# Tuning a nanobody against a beta-lactamase

The target is a protein annotated as a beta-lactamase, and the chain used here may be just one domain of it. The site is built mostly from helices, with a few adjoining loops, and mixes hydrophobic patches with polar and charged side chains.

Target sequence: MKKNKFRKGNEIMSKLCKANVYKACRNVSISYENGFGVKQDYFKAKELYEKACKGNDYVACFNLGIIYKYGQGIKQDYQKTNEFYKKACDGGHNTACFYYNAQEVK

Starting nanobody (VHH) sequence: QVQLQESGGGLVQPGGSLRLSCAASGTDSDTEINGWYRQAPGKERELVASIMEGYEPYYAESVEGRFTISRDNVKNTLYLQMNSLKPEDTAMYYCRDANTRSWGQGTQVTVSS

Predicted complex (target, then binder):
Amino acid sequence: MKKNKFRKGNEIMSKLCKANVYKACRNVSISYENGFGVKQDYFKAKELYEKACKGNDYVACFNLGIIYKYGQGIKQDYQKTNEFYKKACDGGHNTACFYYNAQEVK
Amino acid sequence: QVQLQESGGGLVQPGGSLRLSCAASGTDSDTEINGWYRQAPGKERELVASIMEGYEPYYAESVEGRFTISRDNVKNTLYLQMNSLKPEDTAMYYCRDANTRSWGQGTQVTVSS
């Protein structure tokens, strides 16, 4: 059996994500975004960030905005970027507030 | 805004040890400092070690057995103990906060033969 510390964690956190532990969804999303113990897959990362963001994990909302900003595995969409930055900001994610305000001014 | 500060770099001889620290300041944001990266001149930044809730610590193959990552969740401080240092470990070392995607400014590690 391969000793891949990310693979074991991904199995555990995926089960927790199915049970609506939204931080677990975010952590699995990070693994898919970066290819940690799984094949990199931005679309899968986006799906899991979406679940976490709907559950008010505002870090996941911020990360979802980043995916739309750079068009990672999906078409770039600055309107969605700003929508998710605003949701993260309204939930107390101060870095998202900074990025949202910078986008709105321009 | 979150600012990350690395410290503990320096010049050491091969076989030496260093301990890096990374702490956040301006902590109005929820932060989770979770990884050490390094960048040698002319190379891309690479993940050296990472720690994430629910996961065992990860190490790049080149440092496994020599480096140990740890985090003090109360202080929100990330550490990297680097033992048996080699010239190929020479790089600027950065920490990263997973929640804000912020980087520190880096701390230089130089292992001189």

Residues are numbered sequentially along each chain, not by an antibody scheme. Every structure here is a model, and every change in binding is predicted rather than measured.

At the start, the nanobody's CDR2 lies along the target's N-terminal portion, from K5 to S31. CDR3 reaches over to the target's V59, F62, N63, I66, H93 and T95, and framework L47 rests on the target's F36. Each trial makes one or more replacements in the template, meaning the best design so far, and is compared with it.

## Trial 1: T100P

T100P ranks far worse than the starting design. In the template, this CDR3 threonine sits against the target's T95, whereas the proline variant cannot be placed on the target with confidence. Proline removes a backbone NH and restricts the chain, so it may disturb a loop whose neighbouring residues also bind the target.

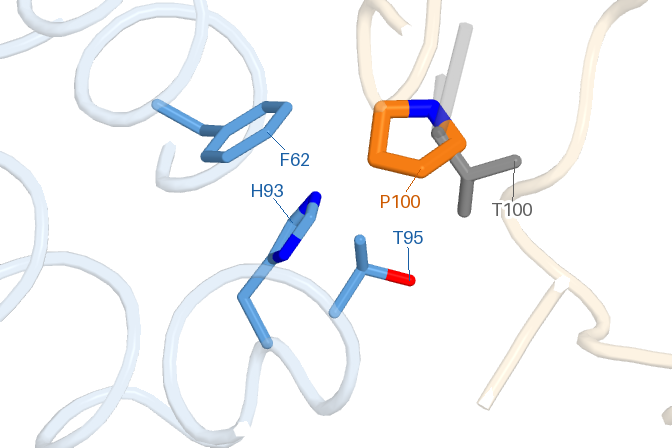
Close-up of T100P with target F62, H93 and T95, showing the old side chain in gray, the new one in orange and the target's residues in blue. Dashes in these pictures mark polar contacts in a single prediction; the discussion ignores those that don't recur across predictions.

## Trial 2: E53D+Y55N

The double replacement E53D+Y55N gives a far poorer predicted binder. In CDR2, E53 forms a salt bridge with the target's K23 and a backbone hydrogen bond to its N27. Y55 covers the target's F6, G9, N10 and M13 and hydrogen-bonds to N10 and S31. Both new side chains are shorter, and asparagine offers little of the ring's nonpolar surface. No reliable complex emerges, and this trial cannot separate the two effects.

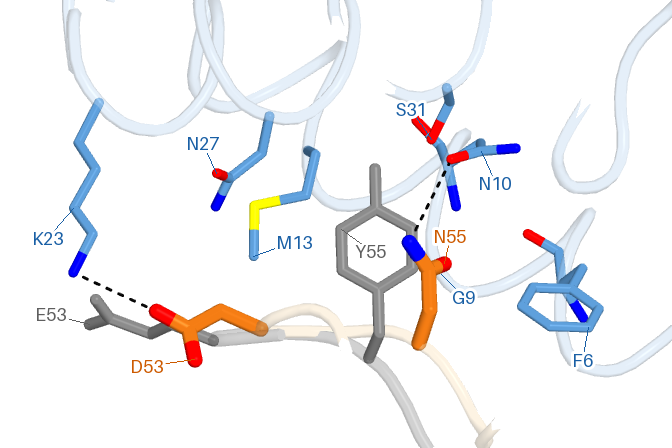
E53D+Y55N near target F6, G9, N10, M13, K23, N27 and S31.

## Trial 3: Y55I+R101H

With Y55I+R101H, the nanobody ranks better. I55 gives up the tyrosine's hydrogen bonds and its contact with the target's F6, but stays against G9, N10 and M13 and adds N27. In CDR3, H101 lacks the arginine's salt bridge to the target's E33, yet still lies against F62 and I66 and hydrogen-bonds to N63.

Elsewhere, the binder's D30 meets the target's H93, and its S50 and M52 reach the target's F36. More compact side chains may let the nanobody seat itself differently, though neither replacement can be credited alone. Both go into the template.

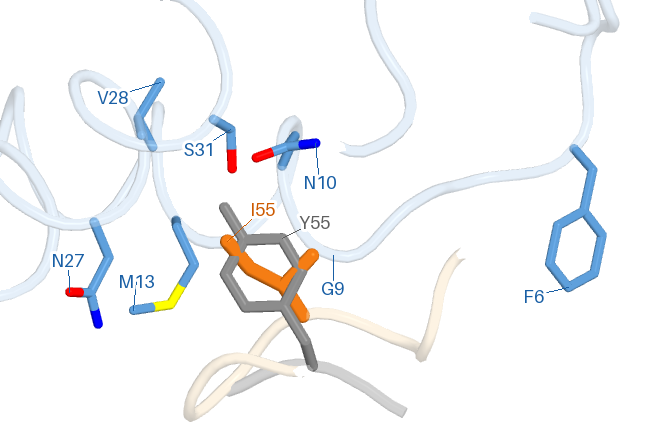
Y55I among target F6, G9, N10, M13, N27, V28 and S31.

## Trial 4: R96Y+N99K

R96Y+N99K ranks far worse. Both positions are in CDR3: R96 hydrogen-bonds to the target's N34, while N99 touches the target's V59 and makes a backbone hydrogen bond to H93. The variant has no dependable binding geometry. Losing the arginine's reach could matter, as could placing a lysine near the target's positively charged R26.

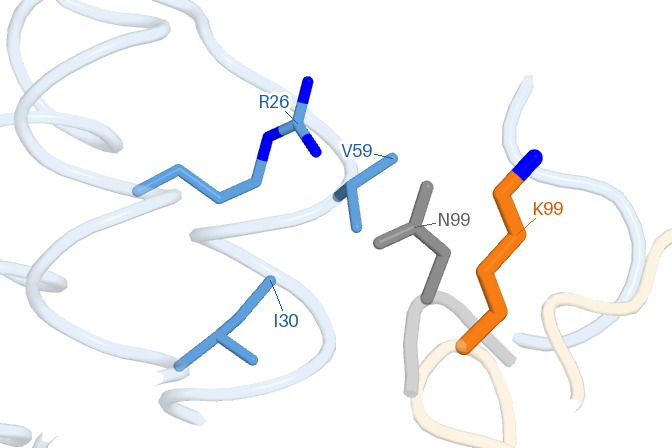
N99K beside target R26, I30 and V59.

## Trial 5: T27L+H101I

Predicted binding is far poorer with T27L+H101I. T27, in CDR1, only grazes the target's N94, while H101 lies against the target's F62 and I66 and hydrogen-bonds to N63. Isoleucine has no side-chain group that could make that bond, which makes it the likelier cause. However, the complex is too uncertain to inspect, and T27L may contribute.

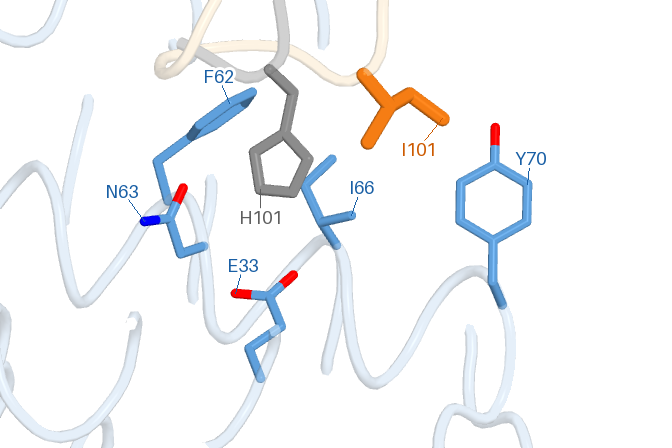
H101I with target E33, F62, N63, I66 and Y70.

## Trial 6: M52Q

M52Q is a better predicted binder. The CDR2 methionine makes nonpolar contact with the target's N27, I30 and F36. Glutamine, of similar length, still lies against I30 and F36, and its amide adds hydrogen bonds to the N27 backbone and to S31.

The likely advantage is that one side chain now serves both the greasy and the polar parts of this surface. That seems to outweigh losses in CDR1, where D30 leaves the target's H93 and E32 loses a salt bridge to the target's R26. Q52 is carried forward.

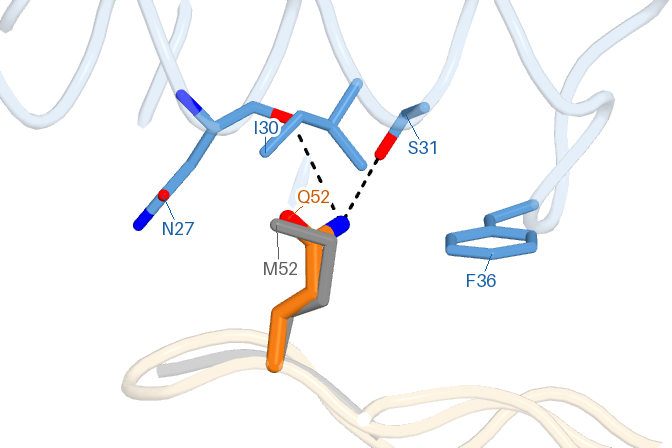
M52Q next to target N27, I30, S31 and F36.

## Trial 7: A98Y

The A98Y variant ranks far worse. The CDR3 alanine touches the target's I30 and makes a backbone hydrogen bond to N63. Tyrosine keeps both and extends to the target's N34 and F36, while the binder's N99 gains a hydrogen bond to the target's R26.

The cost appears among other binder residues. R96 loses its bond to N34, Q52 leaves F36, and Q1 leaves the target's F98. The ring seems to take over surface that its neighbours were already using. A98 stays.

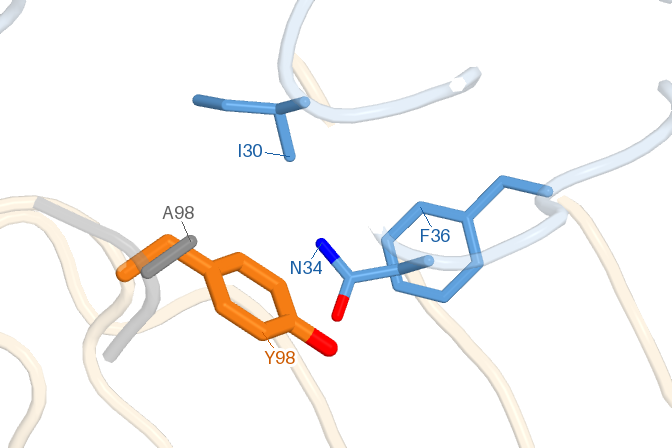
A98Y facing target I30, N34 and F36.

## Trial 8: S50P

S50P makes a poorer predicted binder. The CDR2 serine sits against the target's F36, and proline touches both F36 and F6. The rest of the loop rearranges its contacts: Q52 trades the target's I30 and F36 for F6 and N27, and I55 gains F6 but loses N10. Proline may be shifting CDR2 out of a more favourable position.

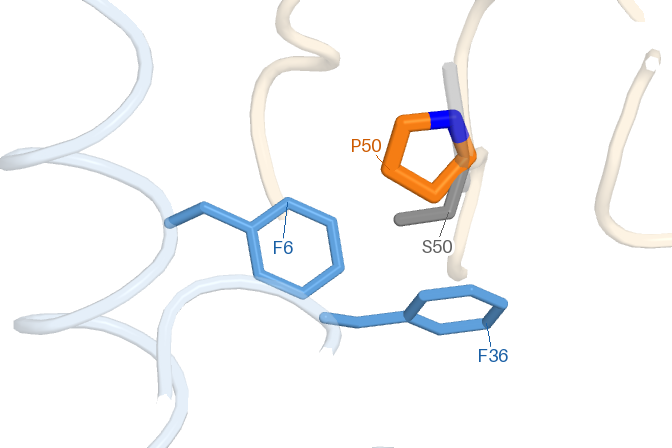
S50P with target F6 and F36.

## Trial 9: E32Y

After E32Y, the design ranks far worse. In the current template this CDR1 glutamate only brushes the target's R26, yet the tyrosine variant has no trustworthy placement. So light a contact does not explain the result. Charge complementarity with the nearby R26 and K23 may count, or the ring may simply not fit.

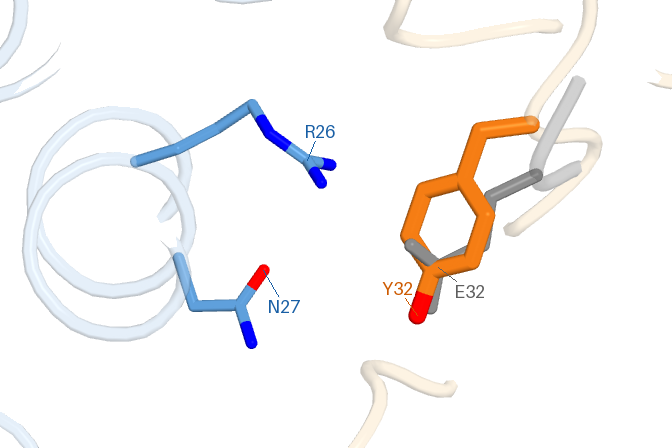
E32Y near target R26 and N27.

## Trial 10: Y58N

Y58N ranks worse than the template. The binder's Y58, in CDR2, lies over the target's G37, and asparagine keeps that contact. The losses are further away, where the binder's D30 leaves the target's V59 and its A98 leaves the target's I30. A broad ring suits the exposed backbone of a glycine, and it may help hold the whole nanobody at a useful angle.

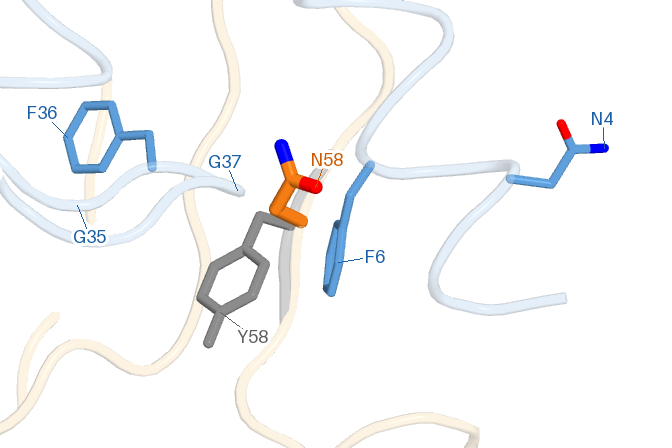
Y58N alongside target N4, F6, G35, F36 and G37.

## Trial 11: N99F

A far poorer predicted binder results from N99F. The asparagine touches the target's V59 and bonds through its backbone to H93. Phenylalanine might seem a good partner for a valine, but the variant cannot be docked convincingly. Together with the lysine variant, which also carried R96Y, this suggests that position 99 prefers a compact polar residue.

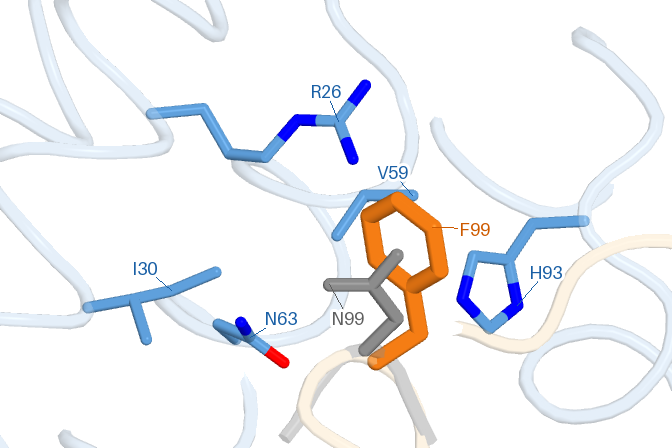
N99F laid onto the template's pose, with target R26, I30, V59, N63 and H93.

## Trial 12: S29G+S50I

The pair S29G+S50I ranks far worse. Position 29 in CDR1 has no persistent contact with the target as either serine or glycine. I50 still touches the target's F36, and the binder's E56 picks up the target's K5. But Q52 loses its hydrogen bonds to the target's N27 backbone and S31, and D30 leaves the target's V59. A branched side chain at 50 could displace Q52, although a more flexible CDR1 may share the blame.

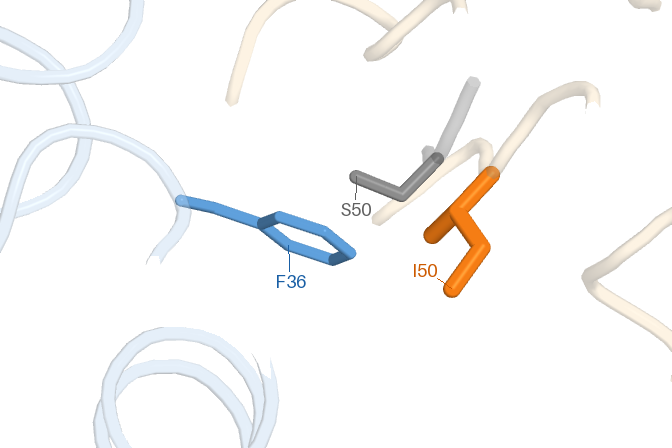
S50I against target F36.

## Trial 13: T100H+H101M

T100H+H101M is a far poorer predicted binder. In this template, T100 rests on the target's T95, and H101 touches the target's I66 while hydrogen-bonding to E33 and N63. The variant's position on the target is unresolved. Methionine, like isoleucine earlier, cannot reproduce those bonds, but position 100 has also proved sensitive, so either replacement could be responsible.

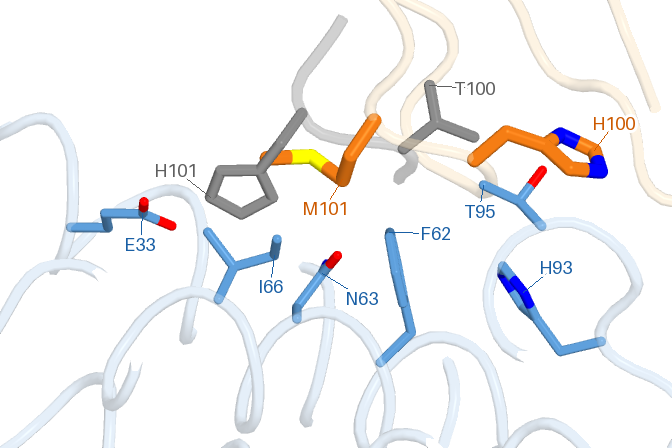
T100H+H101M amid target E33, F62, N63, I66, H93 and T95.

## Trial 14: S50W

With S50W, the nanobody ranks far worse. Tryptophan keeps the serine's contact with the target's F36 and adds I30, and the binder's E56 gains the target's K5. Meanwhile the binder's Q52, Y58 and D30 lose the target's F36, G37 and V59, respectively. As with A98Y, a large ring appears to win its own contacts by pushing other residues away.

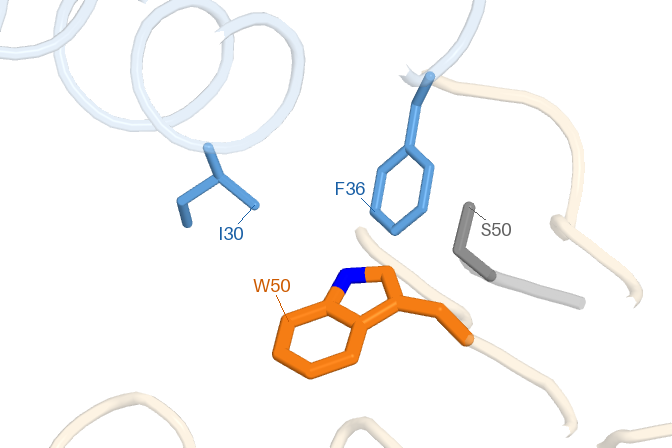
S50W beside target I30 and F36.

## Trial 15: I55L

I55L yields a far poorer predicted binder. Isoleucine sits against the target's G9, N10 and M13, while leucine retains only G9. The two are isomers of similar hydrophobicity, so the difference probably lies in shape. Branching next to the backbone seems to fit this shallow helical surface better than branching one carbon further out.

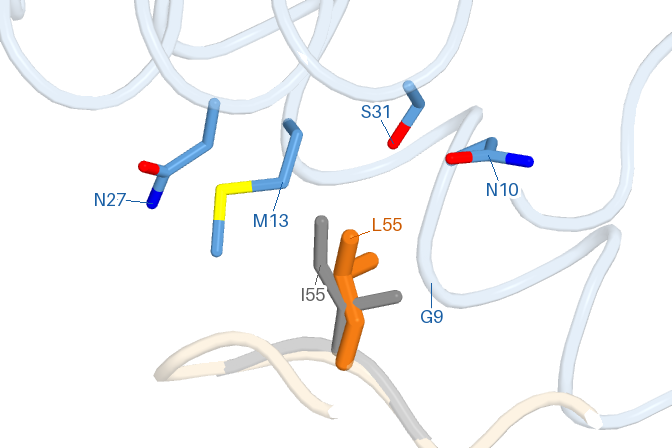
I55L with target G9, N10, M13, N27 and S31.

## Trial 16: D30Y

The D30Y variant ranks better. The CDR1 aspartate touches only the target's V59. Tyrosine keeps that contact, lies along the target's G92 and H93, and hydrogen-bonds to the G91 backbone. The binder's D28 also settles against the target's N94, although A98 loses the target's I30.

Here a large ring appears to find open surface, with the glycines leaving backbone accessible to both its face and its hydroxyl. Y30 joins the template.

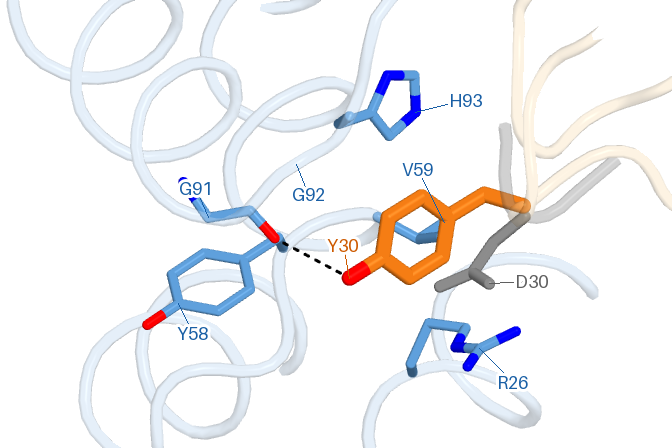
D30Y among target R26, Y58, V59, G91, G92 and H93.

## Trial 17: G54Y

G54Y ranks about level with the template. The CDR2 glycine only skims the target's G9 and M13. Tyrosine makes firmer contact with M13, but the binder's D28 loses its contact with the target's N94. There seems to be room for the ring without any net benefit, and G54 is retained.

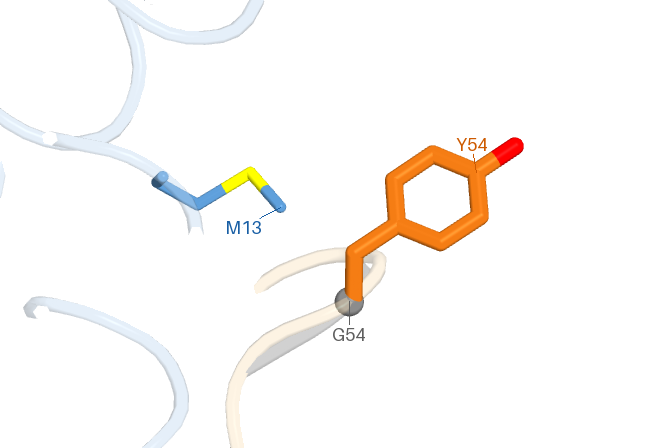
G54Y next to target M13.

## Trial 18: E53D

On its own, E53D leaves predicted binding essentially unchanged. Aspartate forms the same salt bridge with the target's K23 as glutamate does, presumably because the flexible lysine can accommodate the shorter acid. This points to Y55N as the likelier problem in trial 2, though the template has changed since then. E53 stays.

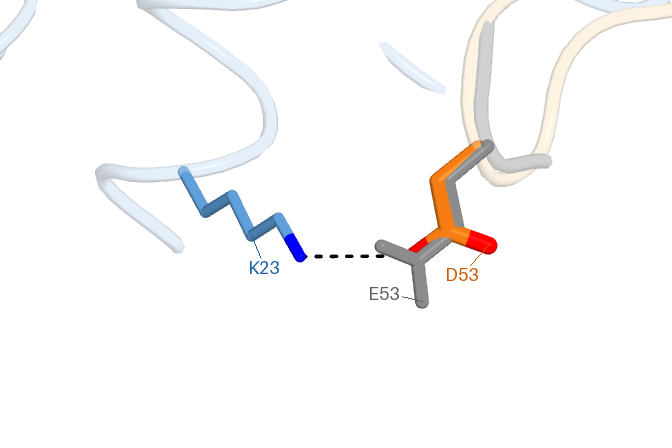
E53D opposite target K23.

## Trial 19: S50Q

S50Q ranks far worse. The serine's contact with the target's F36 gives way to a complex too uncertain to interpret. Glutamine is polar and flexible, yet it does poorly here, as did proline, tryptophan and isoleucine (the last alongside S29G). All are bulkier than serine, so limited space is the simplest explanation.

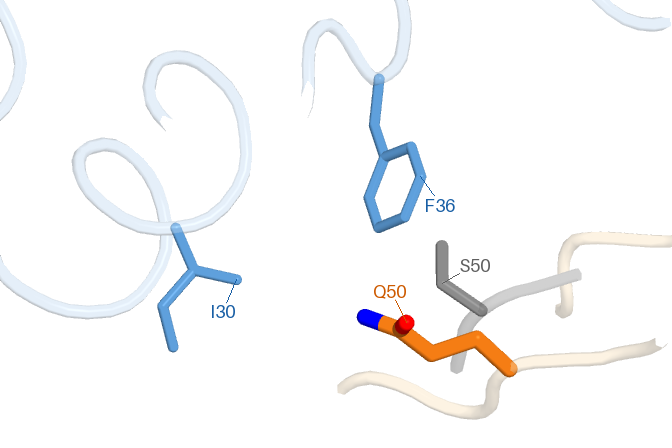
S50Q near target I30 and F36.

## The resulting design

The best design overall comes from trial 16 and carries D30Y+M52Q+Y55I+R101H. It ranks far better than the starting nanobody, and its interface is modelled with confidence.

Final sequence: QVQLQESGGGLVQPGGSLRLSCAASGTDSYTEINGWYRQAPGKERELVASIQEGIEPYYAESVEGRFTISRDNVKNTLYLQMNSLKPEDTAMYYCRDANTHSWGQGTQVTVSS

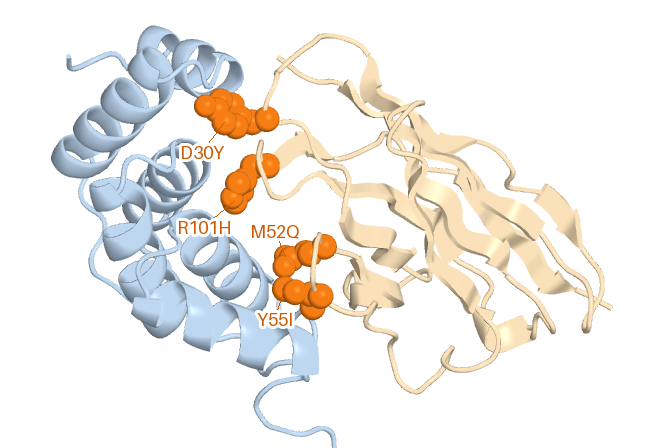
The whole final complex, with the target in pale blue, the binder in pale orange and the side chains that differ from the start as orange spheres.

## What this target wants from a binder

In CDR2, the predictions favor close fit. Isoleucine at 55 suits the target's G9, N10 and M13, where even leucine does poorly. Glutamine at 52 lies against the target's I30 and F36 while bonding to the N27 backbone. Position 53 can use either acid to pair with the target's K23. The binder's Y58 is preferred to asparagine over the target's G37, and position 50 is best left as a small serine beside F36.

In CDR3, the favored arrangement keeps R96 bonded to the target's N34, a small A98, a compact N99, and T100 against the target's T95. Histidine at 101 combines hydrogen bonds to the target's E33 and N63 with contact to F62 and I66, though the evidence at 96 and 101 comes only from paired replacements. In CDR1, the predictions favor tyrosine at 30, spanning the target's V59 and G91 to H93, and keeping E32. The neighbouring D28 ends up hydrogen-bonded to the target's N94 and T95.

The models argue against proline at 50 or 100, large rings at 32, 50, 98 or 99, and, more tentatively, loss of hydrogen bonding at 101. Added bulk is predicted to help where it reaches open surface, as at 30, and to hurt where it displaces neighbours that already fit.